A phenylalanine projecting from a helix is the landmark of this site on 50S ribosomal protein L29 from Bacteroidota. The binder is a 121-residue nanobody, numbered sequentially along its chain rather than by an antibody scheme. All structures and binding verdicts here are computed, and none has experimental support.

Target sequence: MDLQEYSIEELEQIISEQQKKILVSYQFLKEEGLSETEKKRIEDDILRLKNQMFQYQVILRKKYSEEFKKSQVGKGDL

Starting nanobody: QVQLVESGGGLVQAGGSLRLSCAASGFTFSSYNMHWYRQAPGKEREWVAAIDRGYGFTHYADSVKGRFTISRDNAKNTVYLQMNSLKPEDTAVYYCNVRMRDSSGRLRDYWGQGTQVTVSS

Computed backbone of the complex, before any changes:
Amino acid sequence: MDLQEYSIEELEQIISEQQKKILVSYQFLKEEGLSETEKKRIEDDILRLKNQMFQYQVILRKKYSEEFKKSQVGKGDL
Amino acid sequence: QVQLVESGGGLVQAGGSLRLSCAASGFTFSSYNMHWYRQAPGKEREWVAAIDRGYGFTHYADSVKGRFTISRDNAKNTVYLQMNSLKPEDTAVYYCNVRMRDSSGRLRDYWGQGTQVTVSS
Repeated sequence: MDLQEYSIEELEQIISEQQKKILVSYQFLKEEGLSETEKKRIEDDILRLKNQMFQYQVILRKKYSEEFKKSQVGKGDL
Repeated sequence: QVQLVESGGGLVQAGGSLRLSCAASGFTFSSYNMHWYRQAPGKEREWVAAIDRGYGFTHYADSVKGRFTISRDNAKNTVYLQMNSLKPEDTAVYYCNVRMRDSSGRLRDYWGQGTQVTVSS
């Protein structure tokens, strides 16, 4: 699905879910006895999740801006 | 006493699939991250996949990412490894693993006896 097709509410939920995955992965990194391979993979996964979340956040800000503009037109902008 | 029992291994052709299970007992399963490791003949045991105790988010070694899926069922105290698109290089004994501190505070790895996976070309 094209990211532009998501609603504001859907994007907010996706971002919340991404944040939960990031937090859980940070807690996983606190596990004692992890191998260097495990640590590196988990750290790489965290970076990927953060980059994906940033992309969703950019789109969400654009949709907020579009929604604000619509509300100004509909509330007697004239 | 912590026990881990792996099952589901066997002989399969390259490109095939197997689903491994690991039955856990003797500890609060839902409170611990779970891991799969494997060991091929003459090689060191290597990490394969891990699943978080809470949300159940997963992490994979590069060699298996996209082909293997780890999952857990906290109601059954069981962790799974779905292995798809198997290659001869996946031939190994597969172990599930949990790490926790014992009553003396010492960090311990607990392993099952393992299940053999053999992938023929």

That phenylalanine, Phe28, is surrounded by binder Asn33, His35, Ala50, Asp52 and His59. Nearby, target Glu31, Glu32 and Glu38 form an acidic patch that pairs with CDR3's Arg99 and Arg101, while CDR2 covers target Lys21, Val24 and Leu49. Each mutant is made from and compared with the parent sequence, meaning the best design so far.

## D52S with R99V

The predicted verdict on the D52S, R99V mutant is a greatly impaired binder. In the parent sequence, Asp52 rests against target Val24 and Phe28, and Arg99 forms salt bridges with target Glu31 and Glu38. The mutant cannot be placed reliably. Losing a positive charge beside the acidic patch is a plausible cause, but either edit could be responsible.

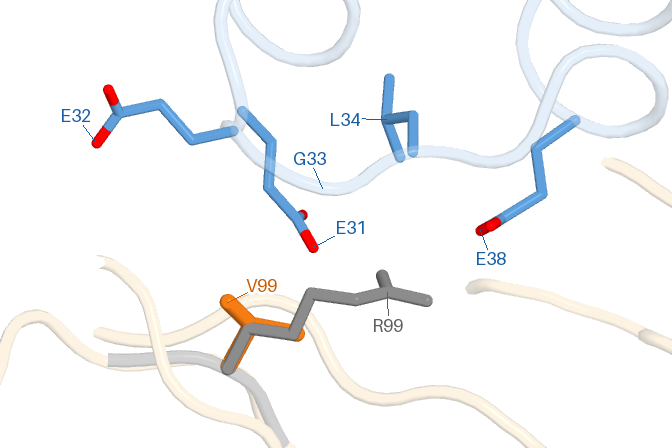
R99V laid onto the parent's pose, with the old side chain gray, the new one orange, and target Glu31, Glu32, Gly33, Leu34 and Glu38 blue. The close-ups each come from a single predicted structure, whose polar contacts are dashed; the text goes by what most predictions agree on, which may be fewer bonds.

## R101H with L107H

With R101H and L107H present, the binder's hold is expected to loosen sharply. Both original residues meet target Glu32, Arg101 through a salt bridge and Leu107 through packing. No dependable pose emerges, perhaps because a mostly neutral histidine replaces neither a charge nor an aliphatic surface well.

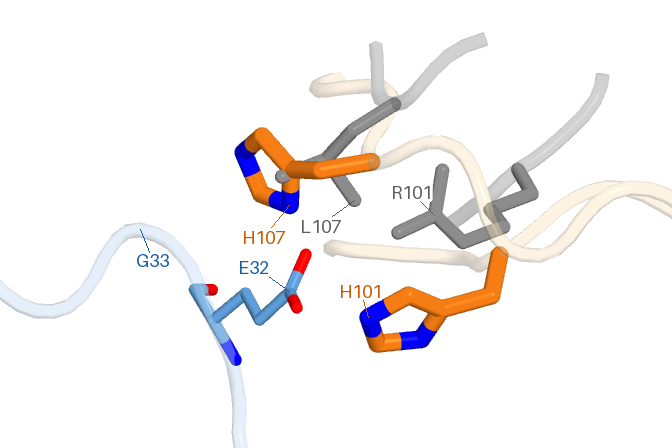
R101H and L107H beside target Glu32 and Gly33.

## I51M

Carrying I51M, the binder is predicted to attach far less firmly. Binder Ile51 only grazes target Phe28, so its contacts do not explain why the mutant lacks a convincing pose. Its branched side chain may instead support the shape of CDR2.

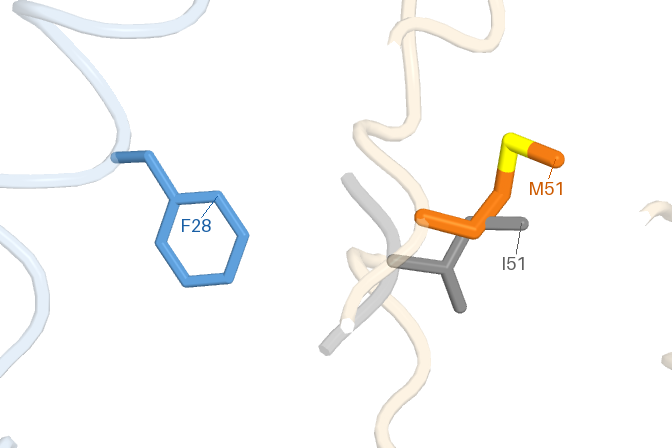
I51M near target Phe28.

## H35N with L107H

I'd call H35N with L107H a heavy loser for predicted binding. Binder His35 lies against target Phe28 and hydrogen-bonds to Glu31 and Glu38, linking the aromatic and acidic parts of the site. The shorter asparagine may not span them, though the mutant's placement is uncertain and Leu107 changes too.

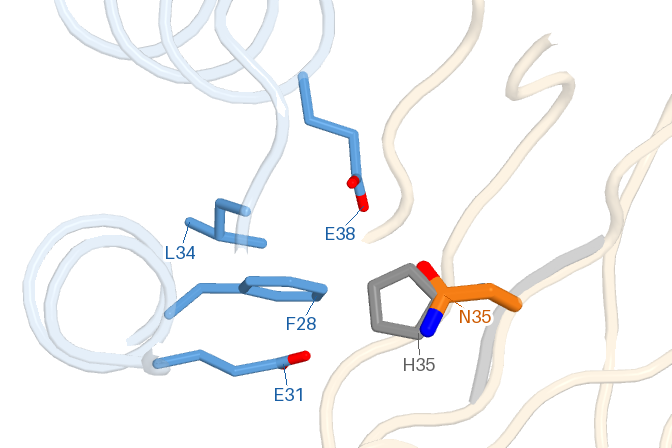
H35N laid onto the parent's pose, with target Phe28, Glu31, Leu34 and Glu38.

## Y55D

The computed effect of Y55D on binding is negative. Binder Tyr55 covers target Lys21 and Val24, while the aspartate mutant finds no clear pose. An acid near lysine looks attractive, but this position probably depends on nonpolar contact with the valine and the lysine's hydrocarbon stem.

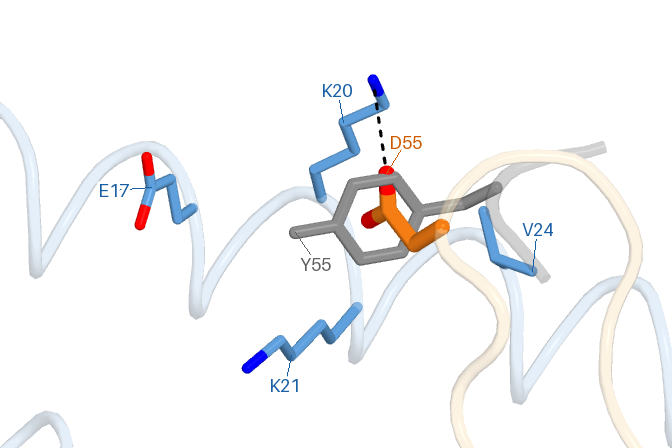
Y55D among target Glu17, Lys20, Lys21 and Val24.

## L107E

For L107E, the modelled verdict is a severely impaired binder. The edit puts an acid where binder Leu107 leans on target Glu32, and the complex is no longer well defined. Charge repulsion may contribute, as may simply losing leucine's fit.

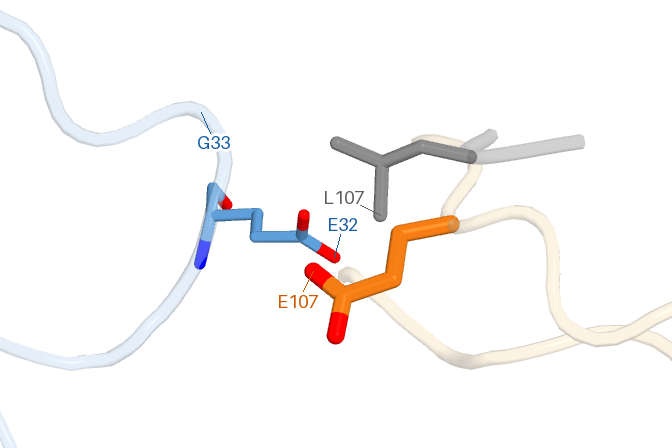
L107E overlaid on the parent's pose, beside target Glu32 and Gly33.

## R99L with L107S

Given R99L and L107S, the predicted grip on the target weakens greatly. Leucine cannot reproduce Arg99's salt bridges to target Glu31 and Glu38, and serine offers target Glu32 less packing surface than Leu107 does. Either loss might account for the absence of a trustworthy pose.

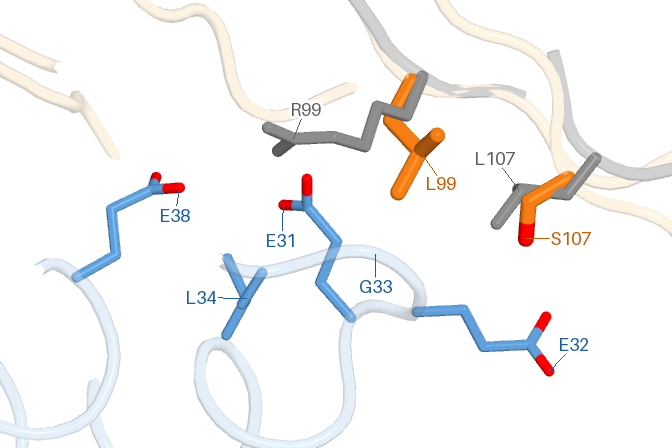
R99L and L107S laid onto the parent's pose, with target Glu31, Glu32, Gly33, Leu34 and Glu38.

## I51Q with L107F

Bearing I51Q and L107F, the nanobody is expected to attach much less firmly. Glutamine makes position 51 polar, and phenylalanine puts a broad ring where leucine meets target Glu32. The pose is unresolved. Since I51M alone is costly, this result need not mean that Phe107 is harmful.

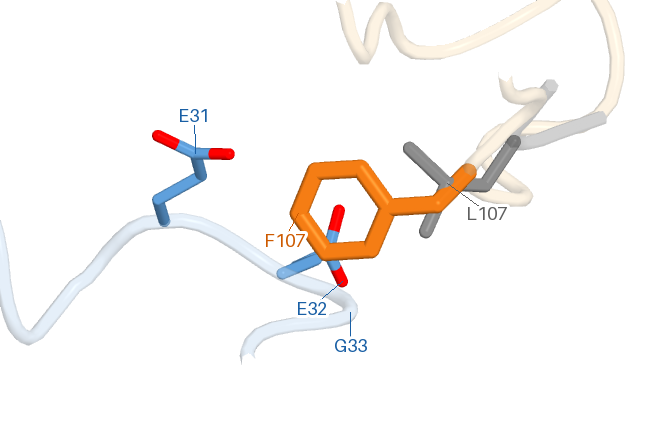
L107F overlaid on the parent's pose, with target Glu31, Glu32 and Gly33.

## G54I

I'd call G54I a winner for predicted binding. Binder Gly54 has no lasting contact with the target, whereas Ile54 sits against target Val24 and Gln27. Neighbouring Tyr55 also gains contact with target Lys20. The benefit probably comes from covering more of the helix with a nonpolar side chain. G54I joins the parent sequence.

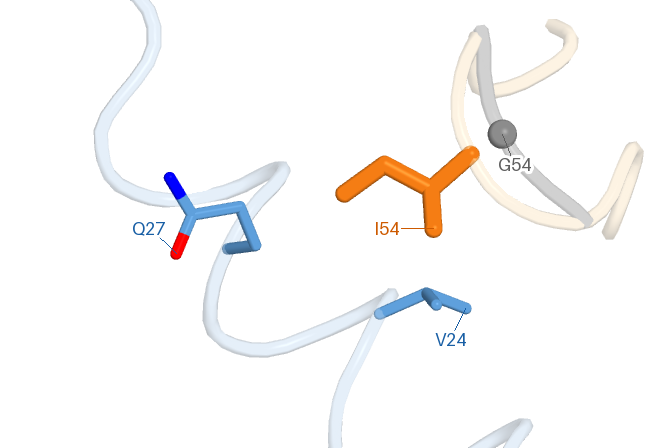
G54I with target Val24 and Gln27.

## Y55I with R99K

The predicted effect of Y55I with R99K on binding is strongly positive. Ile55 keeps the tyrosine's packing against target Lys20, Lys21 and Val24, while giving up a hydrogen bond to Glu17. Lys99 lies along target Glu31, Gly33 and Leu34 without arginine's salt bridges, and binder Asn33 gains packing against Glu31.

Those salt bridges therefore seem dispensable here, although a positive charge may still suit the acidic surroundings. Neither edit is tested alone, so the credit cannot be divided. Both are carried forward with G54I.

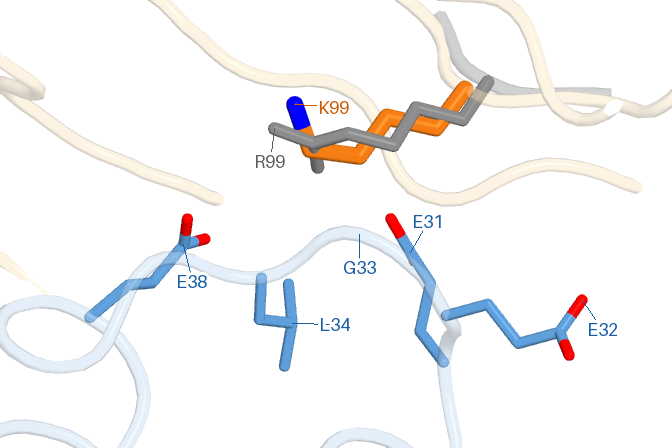
R99K among target Glu31, Glu32, Gly33, Leu34 and Glu38.

## D52N

On D52N, the computed verdict is a much poorer binder. Asn52 stays against target Val24 and adds a hydrogen bond to its backbone, but loses the aspartate's contact with Phe28. Binder Ile54 also leaves target Gln27. Even this similarly sized replacement appears to disturb how CDR2 sits.

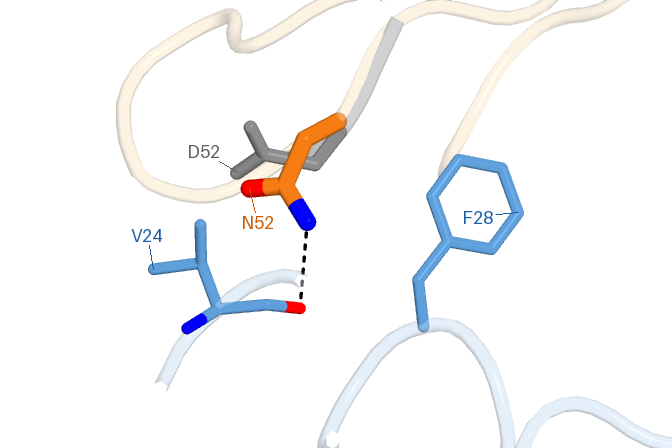
D52N beside target Val24 and Phe28.

## D52Y with K99N

Once D52Y and K99N are present, the modelled hold loosens drastically. Tyrosine may crowd the space Asp52 occupies against target Val24 and Phe28, while asparagine lacks Lys99's reach and charge at the target loop. With paired edits and no reliable pose, both explanations remain tentative.

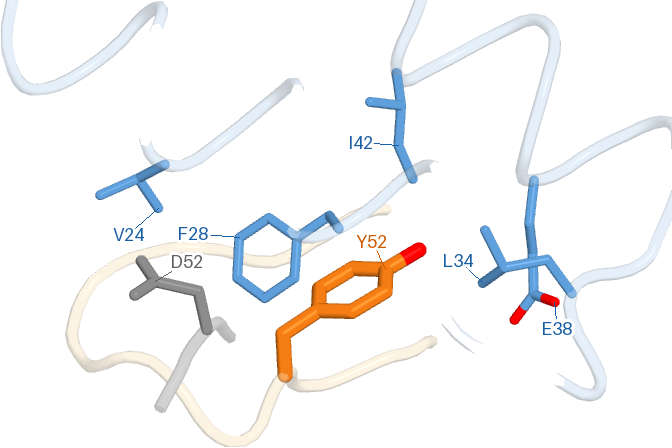
D52Y with target Val24, Phe28, Leu34, Glu38 and Ile42.

## R53K

Carrying R53K, the binder is predicted to attach about as firmly as before. Neither side chain engages the target consistently, and the charge is conserved, which likely explains the tolerance. The parent sequence keeps Arg53.

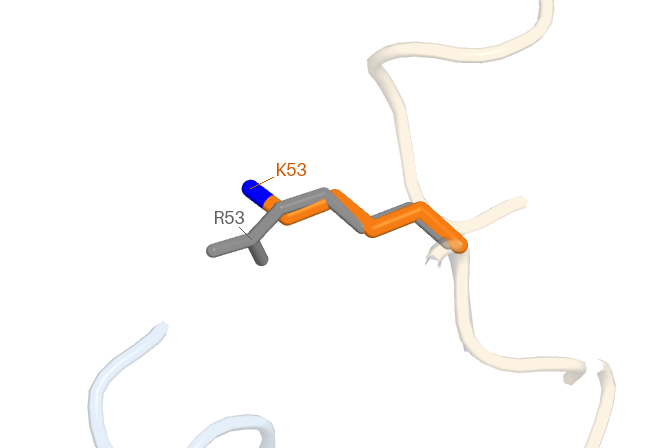
R53K, with no target residue close enough to draw.

## I55D

I'd rate I55D a major loser for expected binding. Ile55's packing against target Lys20, Lys21 and Val24 gives way to an uncertain pose. Aspartate has now fared worse than both tyrosine and isoleucine, suggesting that this position needs nonpolar surface despite the nearby positive charges.

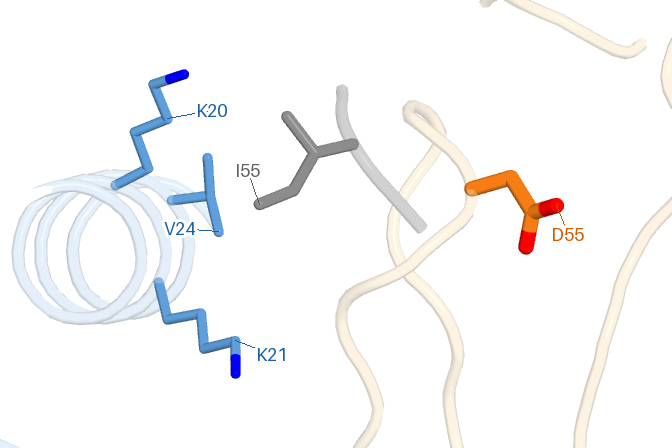
I55D laid onto the parent's pose, with target Lys20, Lys21 and Val24.

## F57R

The modelled effect of F57R on binding is strongly negative. Like Phe57, the arginine touches target Lys21 and Leu49, but it brings a positive charge close to Lys21 and Arg48. Binder His59 also loses its hydrogen bond to target Ser25. Losing the aromatic ring probably hurts, with repulsion adding to the cost.

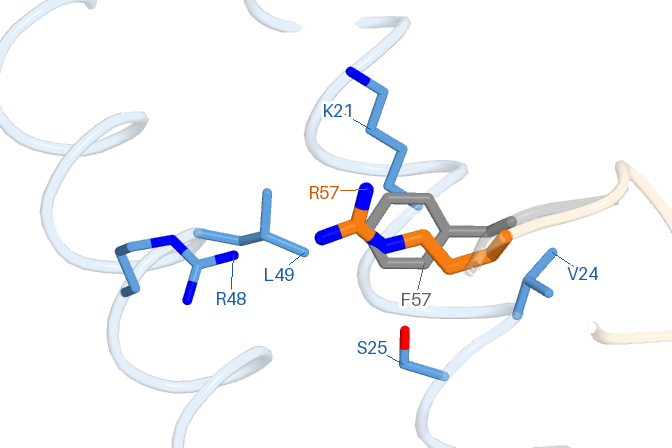
F57R among target Lys21, Val24, Ser25, Arg48 and Leu49.

## F57Q with K99N

For F57Q with K99N, the prediction is a badly impaired binder. The edits remove the ring that meets target Lys21 and Leu49 and shorten the side chain lining target Glu31, Gly33 and Leu34. No credible pose results, and lost packing at either place could be why.

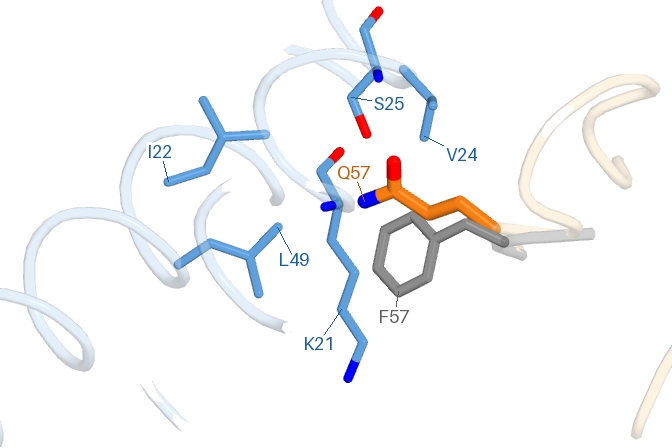
F57Q overlaid on the parent's pose, with target Lys21, Ile22, Val24, Ser25 and Leu49.

## H59K with R101K

With H59K and R101K in place, the binder's hold is predicted to slacken greatly. His59 hydrogen-bonds to target Ser25 and Asp45 and rests on Ile42. The mutant adopts a different pose, in which Lys59 meets target Glu5 and Tyr6 and forms a salt bridge with Glu10. Lys101 has no stable partner to replace Arg101's bridge to target Glu32. The new contacts appear to be a poor trade, though neither edit can be singled out.

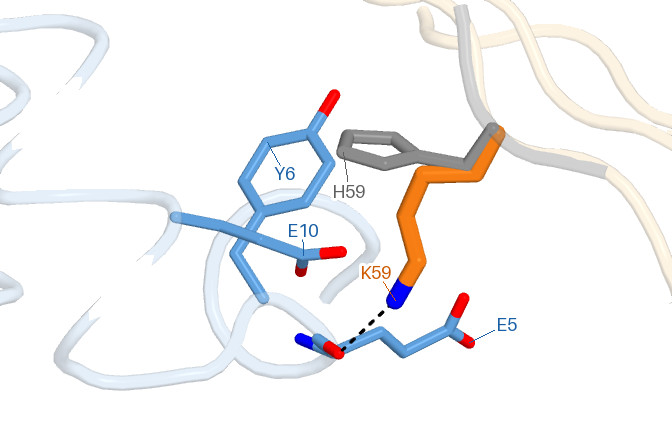
H59K with the old binder laid onto the new pose, beside target Glu5, Tyr6 and Glu10.

## What the target asks of a binder

The best design of the series carries G54I, Y55I and R99K. It is predicted to bind far better than the start, with moderate confidence in the modelled interface.

Its sequence: QVQLVESGGGLVQAGGSLRLSCAASGFTFSSYNMHWYRQAPGKEREWVAAIDRIIGFTHYADSVKGRFTISRDNAKNTVYLQMNSLKPEDTAVYYCNVKMRDSSGRLRDYWGQGTQVTVSS

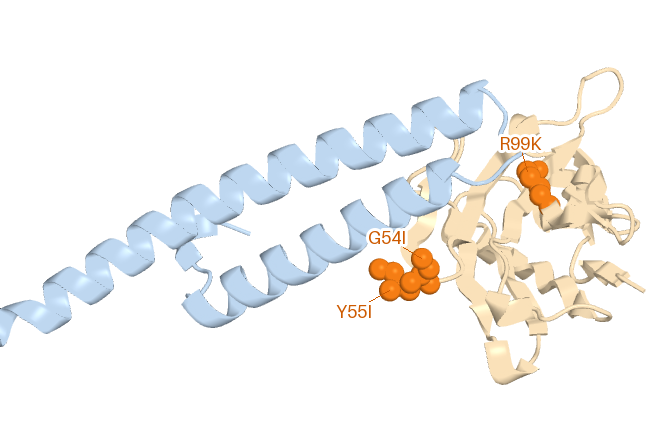
The whole final complex, with the target pale blue, the binder pale orange and the side chains that differ from the start as orange spheres.

The predictions favor a nonpolar CDR2 surface, with Ile54 against target Val24 and Gln27, Ile55 across Lys20, Lys21 and Val24, and Phe57 against Lys21 and Leu49. They also favor keeping target Phe28 enclosed by binder Asn33, His35, Ala50 and Asp52, with Ile51 retained alongside.

At the acidic patch, the preferred design supplies hydrogen bonds from Asn33 and His35, long positive side chains in Lys99 and Arg101, and packing from Leu107. Binder His59 bonds to target Ser25 and Asp45. Framework Trp47, Asp62 and Lys65 engage target Glu38, Arg41 and Asp45 respectively, though no edit tests them.

Single edits argue against an acid at binder position 55 or 107, arginine at 57, and even the mild-looking I51M and D52N. Evidence at 35, 59, 99 and 101 comes only from paired edits and is less certain. Although this site is rich in charged residues, the predictions favor covering the lysines around target Val24 with nonpolar side chains and directing positive charge toward the glutamates.